Q: How does a nanobody get a grip on a site that mixes aromatic rings, histidines and charges of both signs? The target is tomato intracellular ribonuclease LX.

Its sequence is: SQDFDFFYFVQQWPASYCDTRRSCCYPTTGKPDEDFSIHGLWPNYKDGKWPQNCDRESSLDESEFSDLISTMEKNWPSLACPSSDGLKFWSHEWLKHGTCSALNQHAYFQTALDFKTKSNLLQNLNNAGIKPRNGDYYGVESIKKAIEKGVGHTPFIECNVDSQGNHQLYQVYLCVDSSASKFIDCPIFPHGGKCGSKIEFPSFSTNDDHDEF

The starting binder is: DVQLVESGGGLVQPGGSLRLSCVASGFTFSSYAMGWVRQAPGKGLEWVSDISSGGSTGYADSVKGRFAISRDNAKNTLYLQMNRLKPEDTAVYYCAKEYDSTGWYYPDAFDIAGQGTQVTVSS

Predicted structure:
Amino acid sequence: SQDFDFFYFVQQWPASYCDTRRSCCYPTTGKPDEDFSIHGLWPNYKDGKWPQNCDRESSLDESEFSDLISTMEKNWPSLACPSSDGLKFWSHEWLKHGTCSALNQHAYFQTALDFKTKSNLLQNLNNAGIKPRNGDYYGVESIKKAIEKGVGHTPFIECNVDSQGNHQLYQVYLCVDSSASKFIDCPIFPHGGKCGSKIEFPSFSTNDDHDEF
Amino acid sequence: DVQLVESGGGLVQPGGSLRLSCVASGFTFSSYAMGWVRQAPGKGLEWVSDISSGGSTGYADSVKGRFAISRDNAKNTLYLQMNRLKPEDTAVYYCAKEYDSTGWYYPDAFDIAGQGTQVTVSS
């Protein structure tokens, strides 16, 4: 269960989560900031396989990380419907992935928060002139280079498709060593999620909230 | 609670066929993508196949052309037809349900909930 090779550290772009045909719901704390948010920190093997649910009896215990909750609400929001707080999402990430990490709950969540700060994705993109803006397209290689310049390691870019059929920046994967101390080059990139050569980077617009009832 | 009950595994010779079933309850089956993952002895989990709520399918390269995923929304049942089985297909096969909120990367995209069904391919 602790015998994994590296972590994927995964962040998602809330506008791209919400502008698909499935739509989304904002957390009870309100609309998330226009920034990348944490999806998860996932133990993986270098052969492309993964462990999960390494301690089925290790339920999320809010008292273990209560000091982090406010920061996690900002940086690790759930966009699932119906609107709720983040506890169900964090419980899912802990039970599935965190129990395999060799970290306790506080360290697991704190480590992910620290890596979000270190990655500084939105600022790294902005430094290269890559900004969220509806209708603008960016080269996927330019996005990778902007992030690599700031982080020192090439990311994997996952795209999804908005309700109008346009490919867009959705998730960014970075790799972390098995001791959870630093970013590393990815031993293997994920499958799927293919982008075209140019993709949108949408702003967080209320015009994309159609059909939420 | 989500419940997924896998069946249809067994012992089969190389070149043989099996059909796996997964009966689902506790959620609106027709609204979710479903999939199969497997775990060989001593190895991590591996994605095998998935099927969207609308019927679009995907397959791992190692099984493409040999396995066929399908669903029957009226019966809340997911299927995996496995043909031309090889010793490397030996594993516990788990039915998986799309997670509600997140994305398409396989460690997180699908959740297992059942005990799985053992498939053993040996001569």

A: It has to cover nonpolar surface while finding partners for the polar groups it buries. All structures and outcomes here come from computation, not measurement. Numbering runs sequentially along each chain, with no antibody scheme. Mutations are always in the binder, and each mutant is compared with the working design, the best so far.

Q: What does Tyr99Trp + Thr102Ser do?

A: Tyr99 rests against target His92, and the Thr102 backbone hydrogen-bonds to target Tyr170. The mutant scores level with the start and is set aside. Trp99 keeps the histidine contact, suggesting that either ring fits, while Ser102 loses the bond.

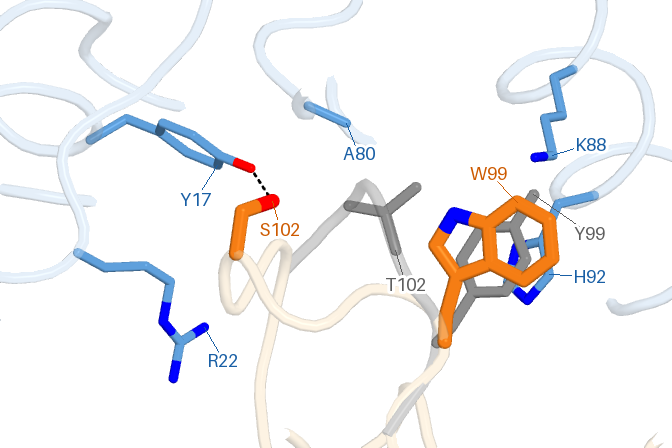
Tyr99Trp + Thr102Ser near target Tyr17, Arg22 and His92, with the old binder overlaid on the new pose, old side chains gray, new ones orange and target residues blue. Here and below, any dashes link polar atoms that lie close in one sampled model; the text counts only contacts that most of the models share.

Q: And Thr102Pro, at that backbone link to target Tyr170?

A: It brings a large predicted loss, and no reliable pose emerges. Proline restricts the backbone and lacks an amide hydrogen, so it may prevent the loop from taking its bound shape.

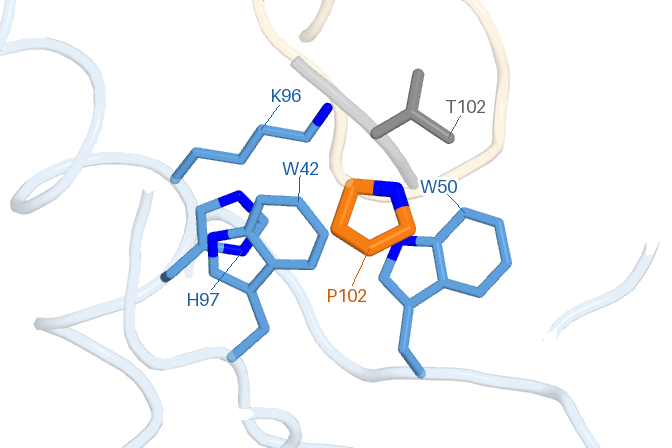
Thr102Pro, with the old binder overlaid on the new pose, and target Trp42, Trp50, Lys96 and His97.

Q: What about Gly103Phe?

A: Gly103 only grazes target Tyr170. The prediction is essentially unchanged. Phe103 lies against target His39, but binder Glu98 loses its salt bridge to target Arg22 as binder Asp100 gains one. This looks like an even trade.

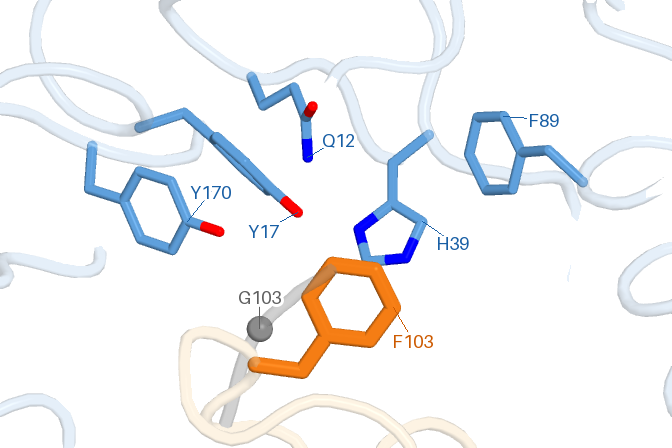
Gly103Phe with target Tyr17, His39 and Tyr170.

Q: How does Glu98Gly + Thr102Ser fare?

A: These residues supply the salt bridge to target Arg22 and the bond to target Tyr170. The mutant scores below the start. Neither replacement holds a steady contact, the pose shifts, and binder Tyr99 and Tyr105 lose packing. Lost charge pairing or a looser loop could be responsible, though neither mutation is isolated.

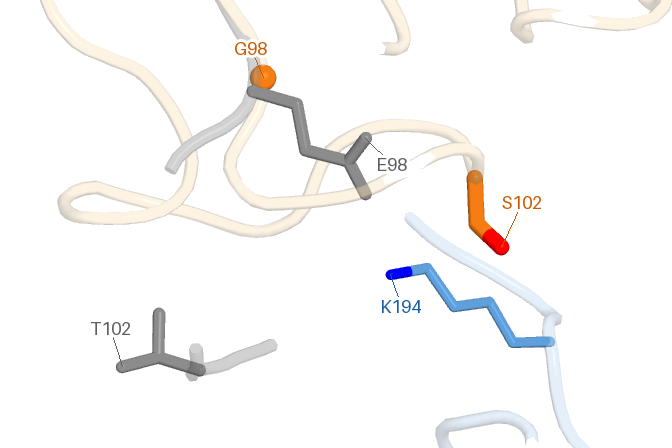
Glu98Gly + Thr102Ser, with the old binder overlaid on the new pose, and target Lys194.

Q: What happens with Thr102Tyr, again at the link to target Tyr170?

A: A predicted gain makes this the working design. Tyr102 keeps the same backbone bond, so the contacts do not explain the improvement.

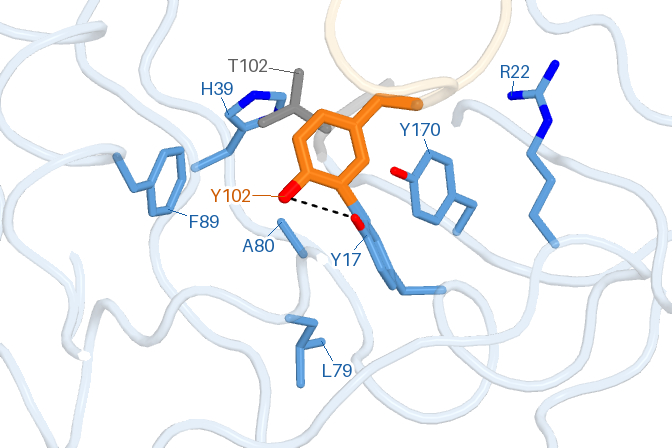
Thr102Tyr with target Tyr17, Phe89 and Tyr170.

Q: What of Asp100Tyr + Ser101Asp + Tyr102Ser + Gly103Ser + Trp104Gly?

A: Apart from Tyr102's bond, this stretch makes only glancing contact: Asp100 with target Tyr17 and Ala80, Ser101 with target Arg22, and Trp104 with target Glu158 and Gly193. The mutant scores slightly above the working design and replaces it.

Tyr100 packs against target Tyr17 and His39 and hydrogen-bonds to target Gln12. Ser103 meets target Asn160, and the Gly104 backbone bonds to target Glu158, while Asp101 and Ser102 hardly engage. A ring tipped with a hydroxyl plausibly suits the mixed surface around position 100, but the five mutations share the credit.

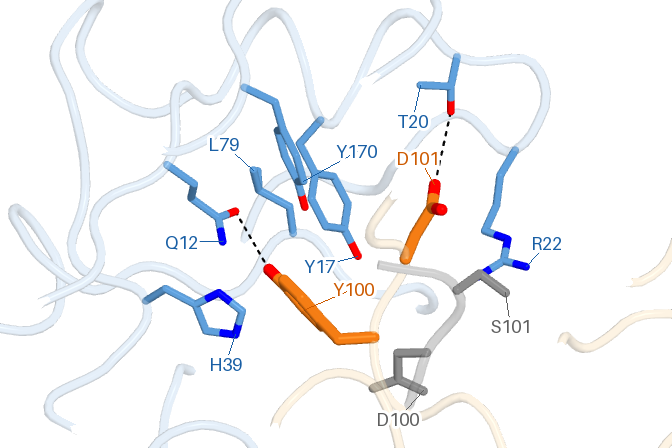
Asp100Tyr + Ser101Asp with target Gln12, Tyr17, Arg22 and His39.

Q: From there, what does Ser103Gly + Tyr105Trp do?

A: Ser103 sits against target Asn160, and Tyr105 now just brushes target His191. There is no predicted change to speak of. Trp105 packs against target Trp50 and bonds through its backbone to target His191, but Gly103 loses contact, and binder Val37 and Trp47 leave target Trp50. These effects may cancel.

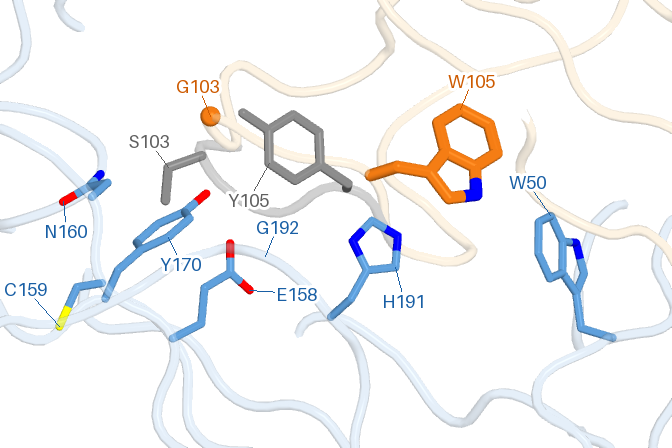
Ser103Gly + Tyr105Trp with target Trp50, Asn160 and His191.

Q: And Asp101Gly + Tyr105Trp + Tyr106Thr?

A: Asp101 skims target Tyr17, Thr20, Arg22 and Tyr170, Tyr105 brushes target His191, and Tyr106 has no steady partner. This mutant scores above the working design, and all three mutations carry forward.

The Gly101 backbone bonds to target Tyr170, Trp105 meets target Trp50, and Thr106 meets target Tyr173. Binder Tyr100 also reaches target Phe89, and binder Asp108 forms a salt bridge with target Lys96, although Gly104 loses its bond. Trimming two underused side chains may let the loop settle closer.

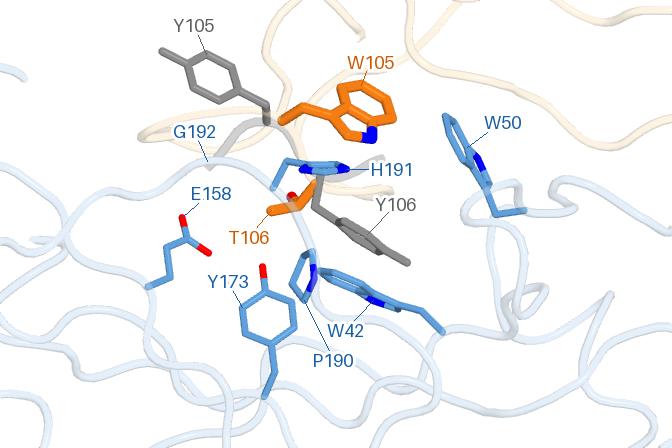
Tyr105Trp + Tyr106Thr with target Trp50, Tyr173 and His191.

Q: How about Lys64Glu + Ser103Gly?

A: Lys64 has no stable contact, whereas Ser103 now hydrogen-bonds to target Glu158 and the backbone of target Cys159. The result is a slight predicted loss. Glu64 finds no partner, and Gly103 makes a backbone bond to target Gly193, perhaps a poor substitute for the serine's bonds.

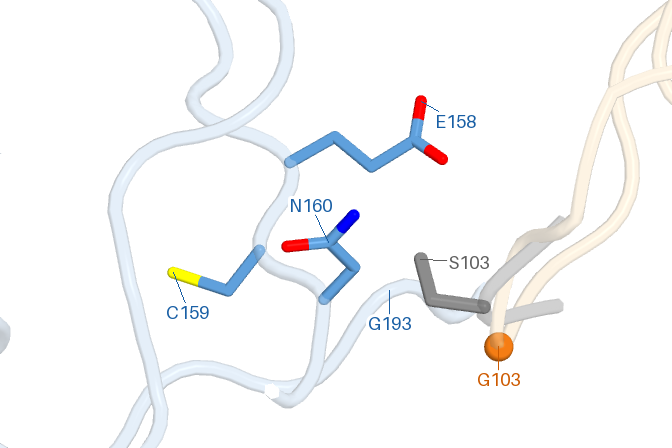
Ser103Gly with target Glu158, Cys159 and Gly193.

Q: What does Lys64Glu + Gly104Tyr give?

A: Lys64 is unengaged, and Gly104 grazes target Gly192 and Gly193. The mutant scores about even with the working design. Neither new side chain holds on to the target, which may be why.

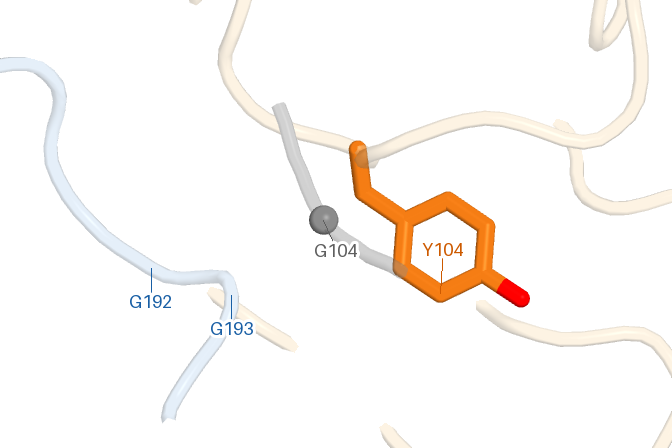
Gly104Tyr with target Gly192 and Gly193.

Q: What about Ser103Gly alone, replacing the serine bonded to target Glu158 and Cys159?

A: It scores below the working design. Gly103 makes backbone bonds to target Glu158 and Lys194, but these apparently do not replace what the hydroxyl provides in this loop. Glycine's extra flexibility could also carry a cost.

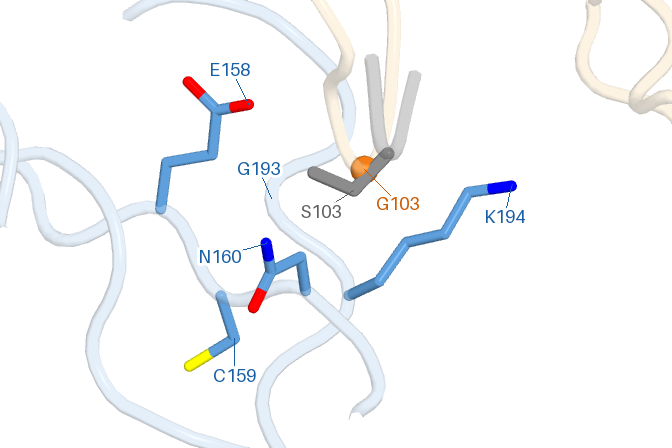
Ser103Gly with target Glu158, Cys159 and Lys194.

Q: And Thr106Ser?

A: Thr106 leans on target Tyr173. Removing its methyl group gives a slight predicted gain, and serine enters the working design. In this model Ser106 only brushes target Trp42 and Tyr173, so the contacts offer no clear reason.

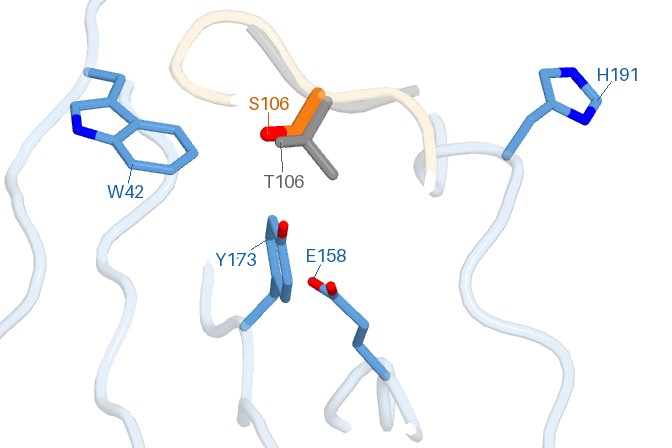
Thr106Ser with target Trp42 and Tyr173.

Q: How does Asp50Tyr + Lys64Glu compare?

A: Neither original residue steadily touches the target. The two designs score alike. The replacements make no steady contact either, consistent with tolerant positions outside the interface.

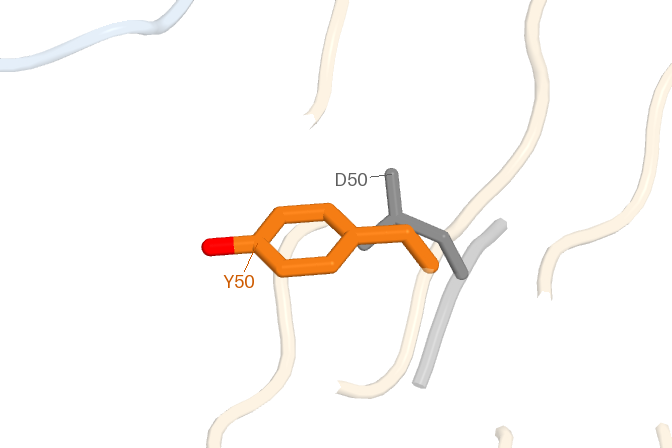
Asp50Tyr, with no target residue close enough to draw.

Q: What about Asp50Tyr + Gly104Tyr?

A: Asp50 has no target partner, and Gly104 skims target Gly192 and Gly193. Neither a gain nor a loss is predicted. Both new rings stay unengaged, while binder Tyr100 exchanges contacts with target His39 and Leu79 for target Arg22, apparently at little cost.

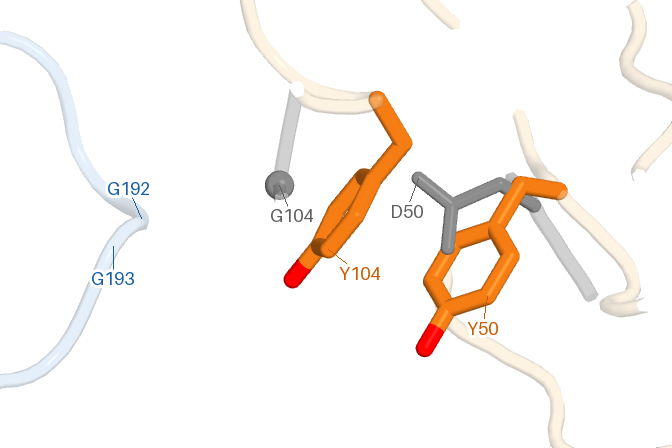
Asp50Tyr + Gly104Tyr with target Gly192 and Gly193.

Q: What comes of Ser31Glu + Gly104Tyr + Ser106Thr?

A: The Ser31 backbone bonds to target Arg22, while Gly104 and Ser106 make their light contacts. This mutant scores level with the working design. Glu31 keeps the bond, Tyr104 packs widely, including against target Phe156, Glu158 and His191, and Thr106 meets target Tyr173 and Pro190. However, binder Gly101 and Ser103 each lose a hydrogen bond, and binder Asp108 loses its salt bridge. The added packing seems to come at the expense of polar contacts.

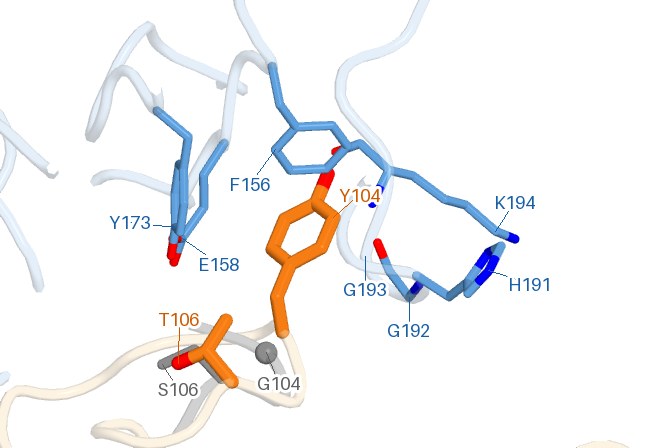
Gly104Tyr + Ser106Thr with target Phe156, Glu158, Tyr173 and His191.

Q: And Ser31Glu + Asp50Tyr?

A: Ser31 has that bond to target Arg22, and Asp50 has no partner. The pair scores slightly above the working design and is kept. Contacts stay the same, leaving the gain unexplained. Glutamate might feel the arginine's charge from a distance, but both mutations also appear in neutral combinations.

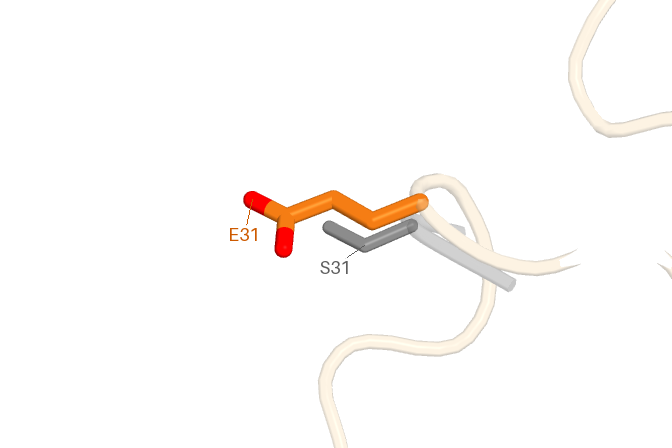
Ser31Glu, with no target residue drawn.

Q: What does Tyr100Leu do?

A: Tyr100 packs against target Tyr17, His39 and Phe89. Its hydroxyl bonds to target Gln12 and Leu79, and its backbone to target Tyr170. Leucine scores about the same, so tyrosine stays. Leu100 preserves the packing and the backbone bond, suggesting that filling this space matters more than the hydroxyl.

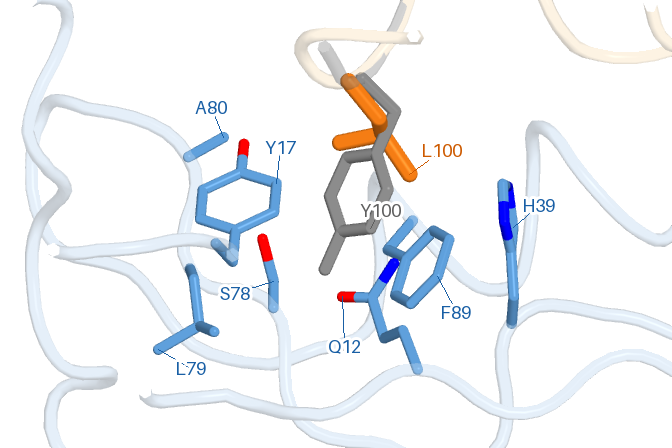
Tyr100Leu with target Gln12, Tyr17, His39 and Phe89.

Q: How about Trp105Gln + Pro107Met + Ile112Val?

A: Trp105 now lies against target His191 and Gly192. Pro107 touches target Trp42 and Trp50 and bonds through its backbone to target Lys96, while Ile112 grazes target Gln52. The prediction hardly moves. Gln105 finds target Glu158, Gly192 and Gly193, Met107 reproduces proline's contacts, and Val112 makes none steadily. The target's tryptophans seem to accept either nonpolar side chain at 107.

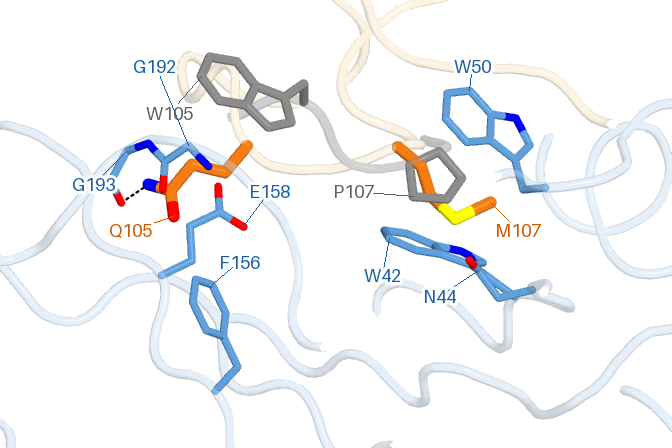
Trp105Gln + Pro107Met with target Trp42, Trp50, Glu158 and Gly193.

Q: What happens with Lys64Glu + Ser103Gly + Gly104Tyr?

A: Of these, only Ser103 holds the target, bonding to its Glu158 through both side chain and backbone. The mutant scores on a par with the working design and is not kept. Gly103 retains the backbone bond, and the other two stay unengaged. The serine's value therefore appears to depend on its surroundings.

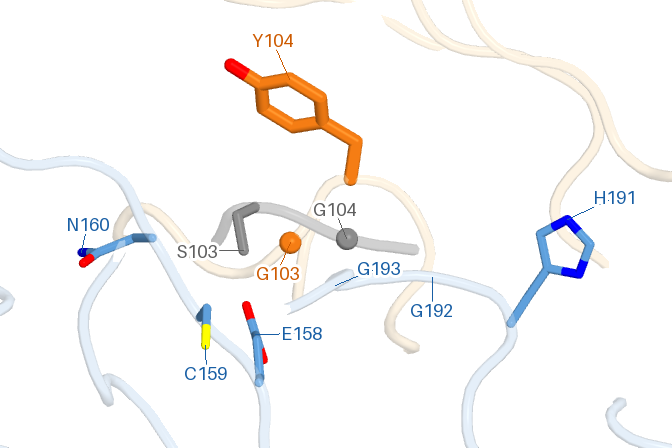
Ser103Gly + Gly104Tyr with target Glu158, Gly192 and Gly193.

Q: Which design comes out best overall?

A: The one carrying Ser31Glu + Asp50Tyr + Asp100Tyr + Ser101Gly + Thr102Ser + Gly103Ser + Trp104Gly + Tyr105Trp + Tyr106Ser. It scores far above the start, with a confidently predicted interface.

Its sequence is: DVQLVESGGGLVQPGGSLRLSCVASGFTFSEYAMGWVRQAPGKGLEWVSYISSGGSTGYADSVKGRFAISRDNAKNTLYLQMNRLKPEDTAVYYCAKEYYGSSGWSPDAFDIAGQGTQVTVSS

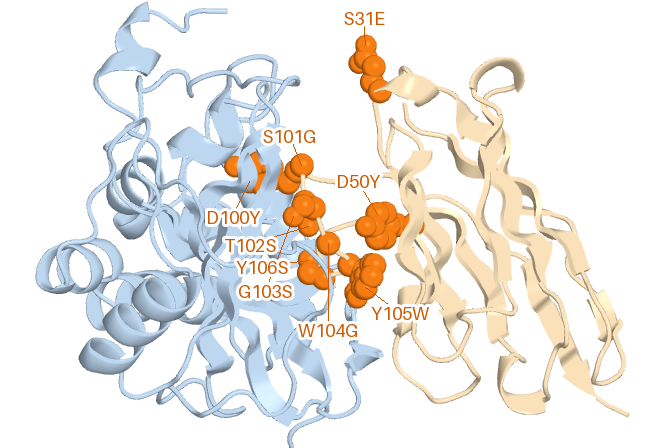
The final complex, with the target pale blue, the binder pale orange and side chains that differ from the start as orange spheres.

Q: What does this target want from a binder?

A: The predictions favor a long binding loop that sets a few bulky side chains among small ones. Tyrosine or leucine at 100 fills the space by target Tyr17, His39 and Phe89, serine at 103 bonds to target Glu158, and a nonpolar residue at 107 covers target Trp42 and Trp50. Small residues suit 101 and 106, while tyrosine at 104 brings no evident benefit.

Unchanged residues carry much of the modelled interface, though alternatives to most are untested. Binder Glu98 pairs with target Arg22, and binder Asp108 and Asp111 pair with target Lys96 while bonding to nearby histidines. Binder Tyr99 sets a ring against target His92, and binder Val37, Leu45 and Trp47 pack around target Trp50.

The predictions argue against proline at 102, against Glu98Gly + Thr102Ser and, in some settings, against glycine at 103. They also give little reason to add packing that displaces existing hydrogen bonds and salt bridges.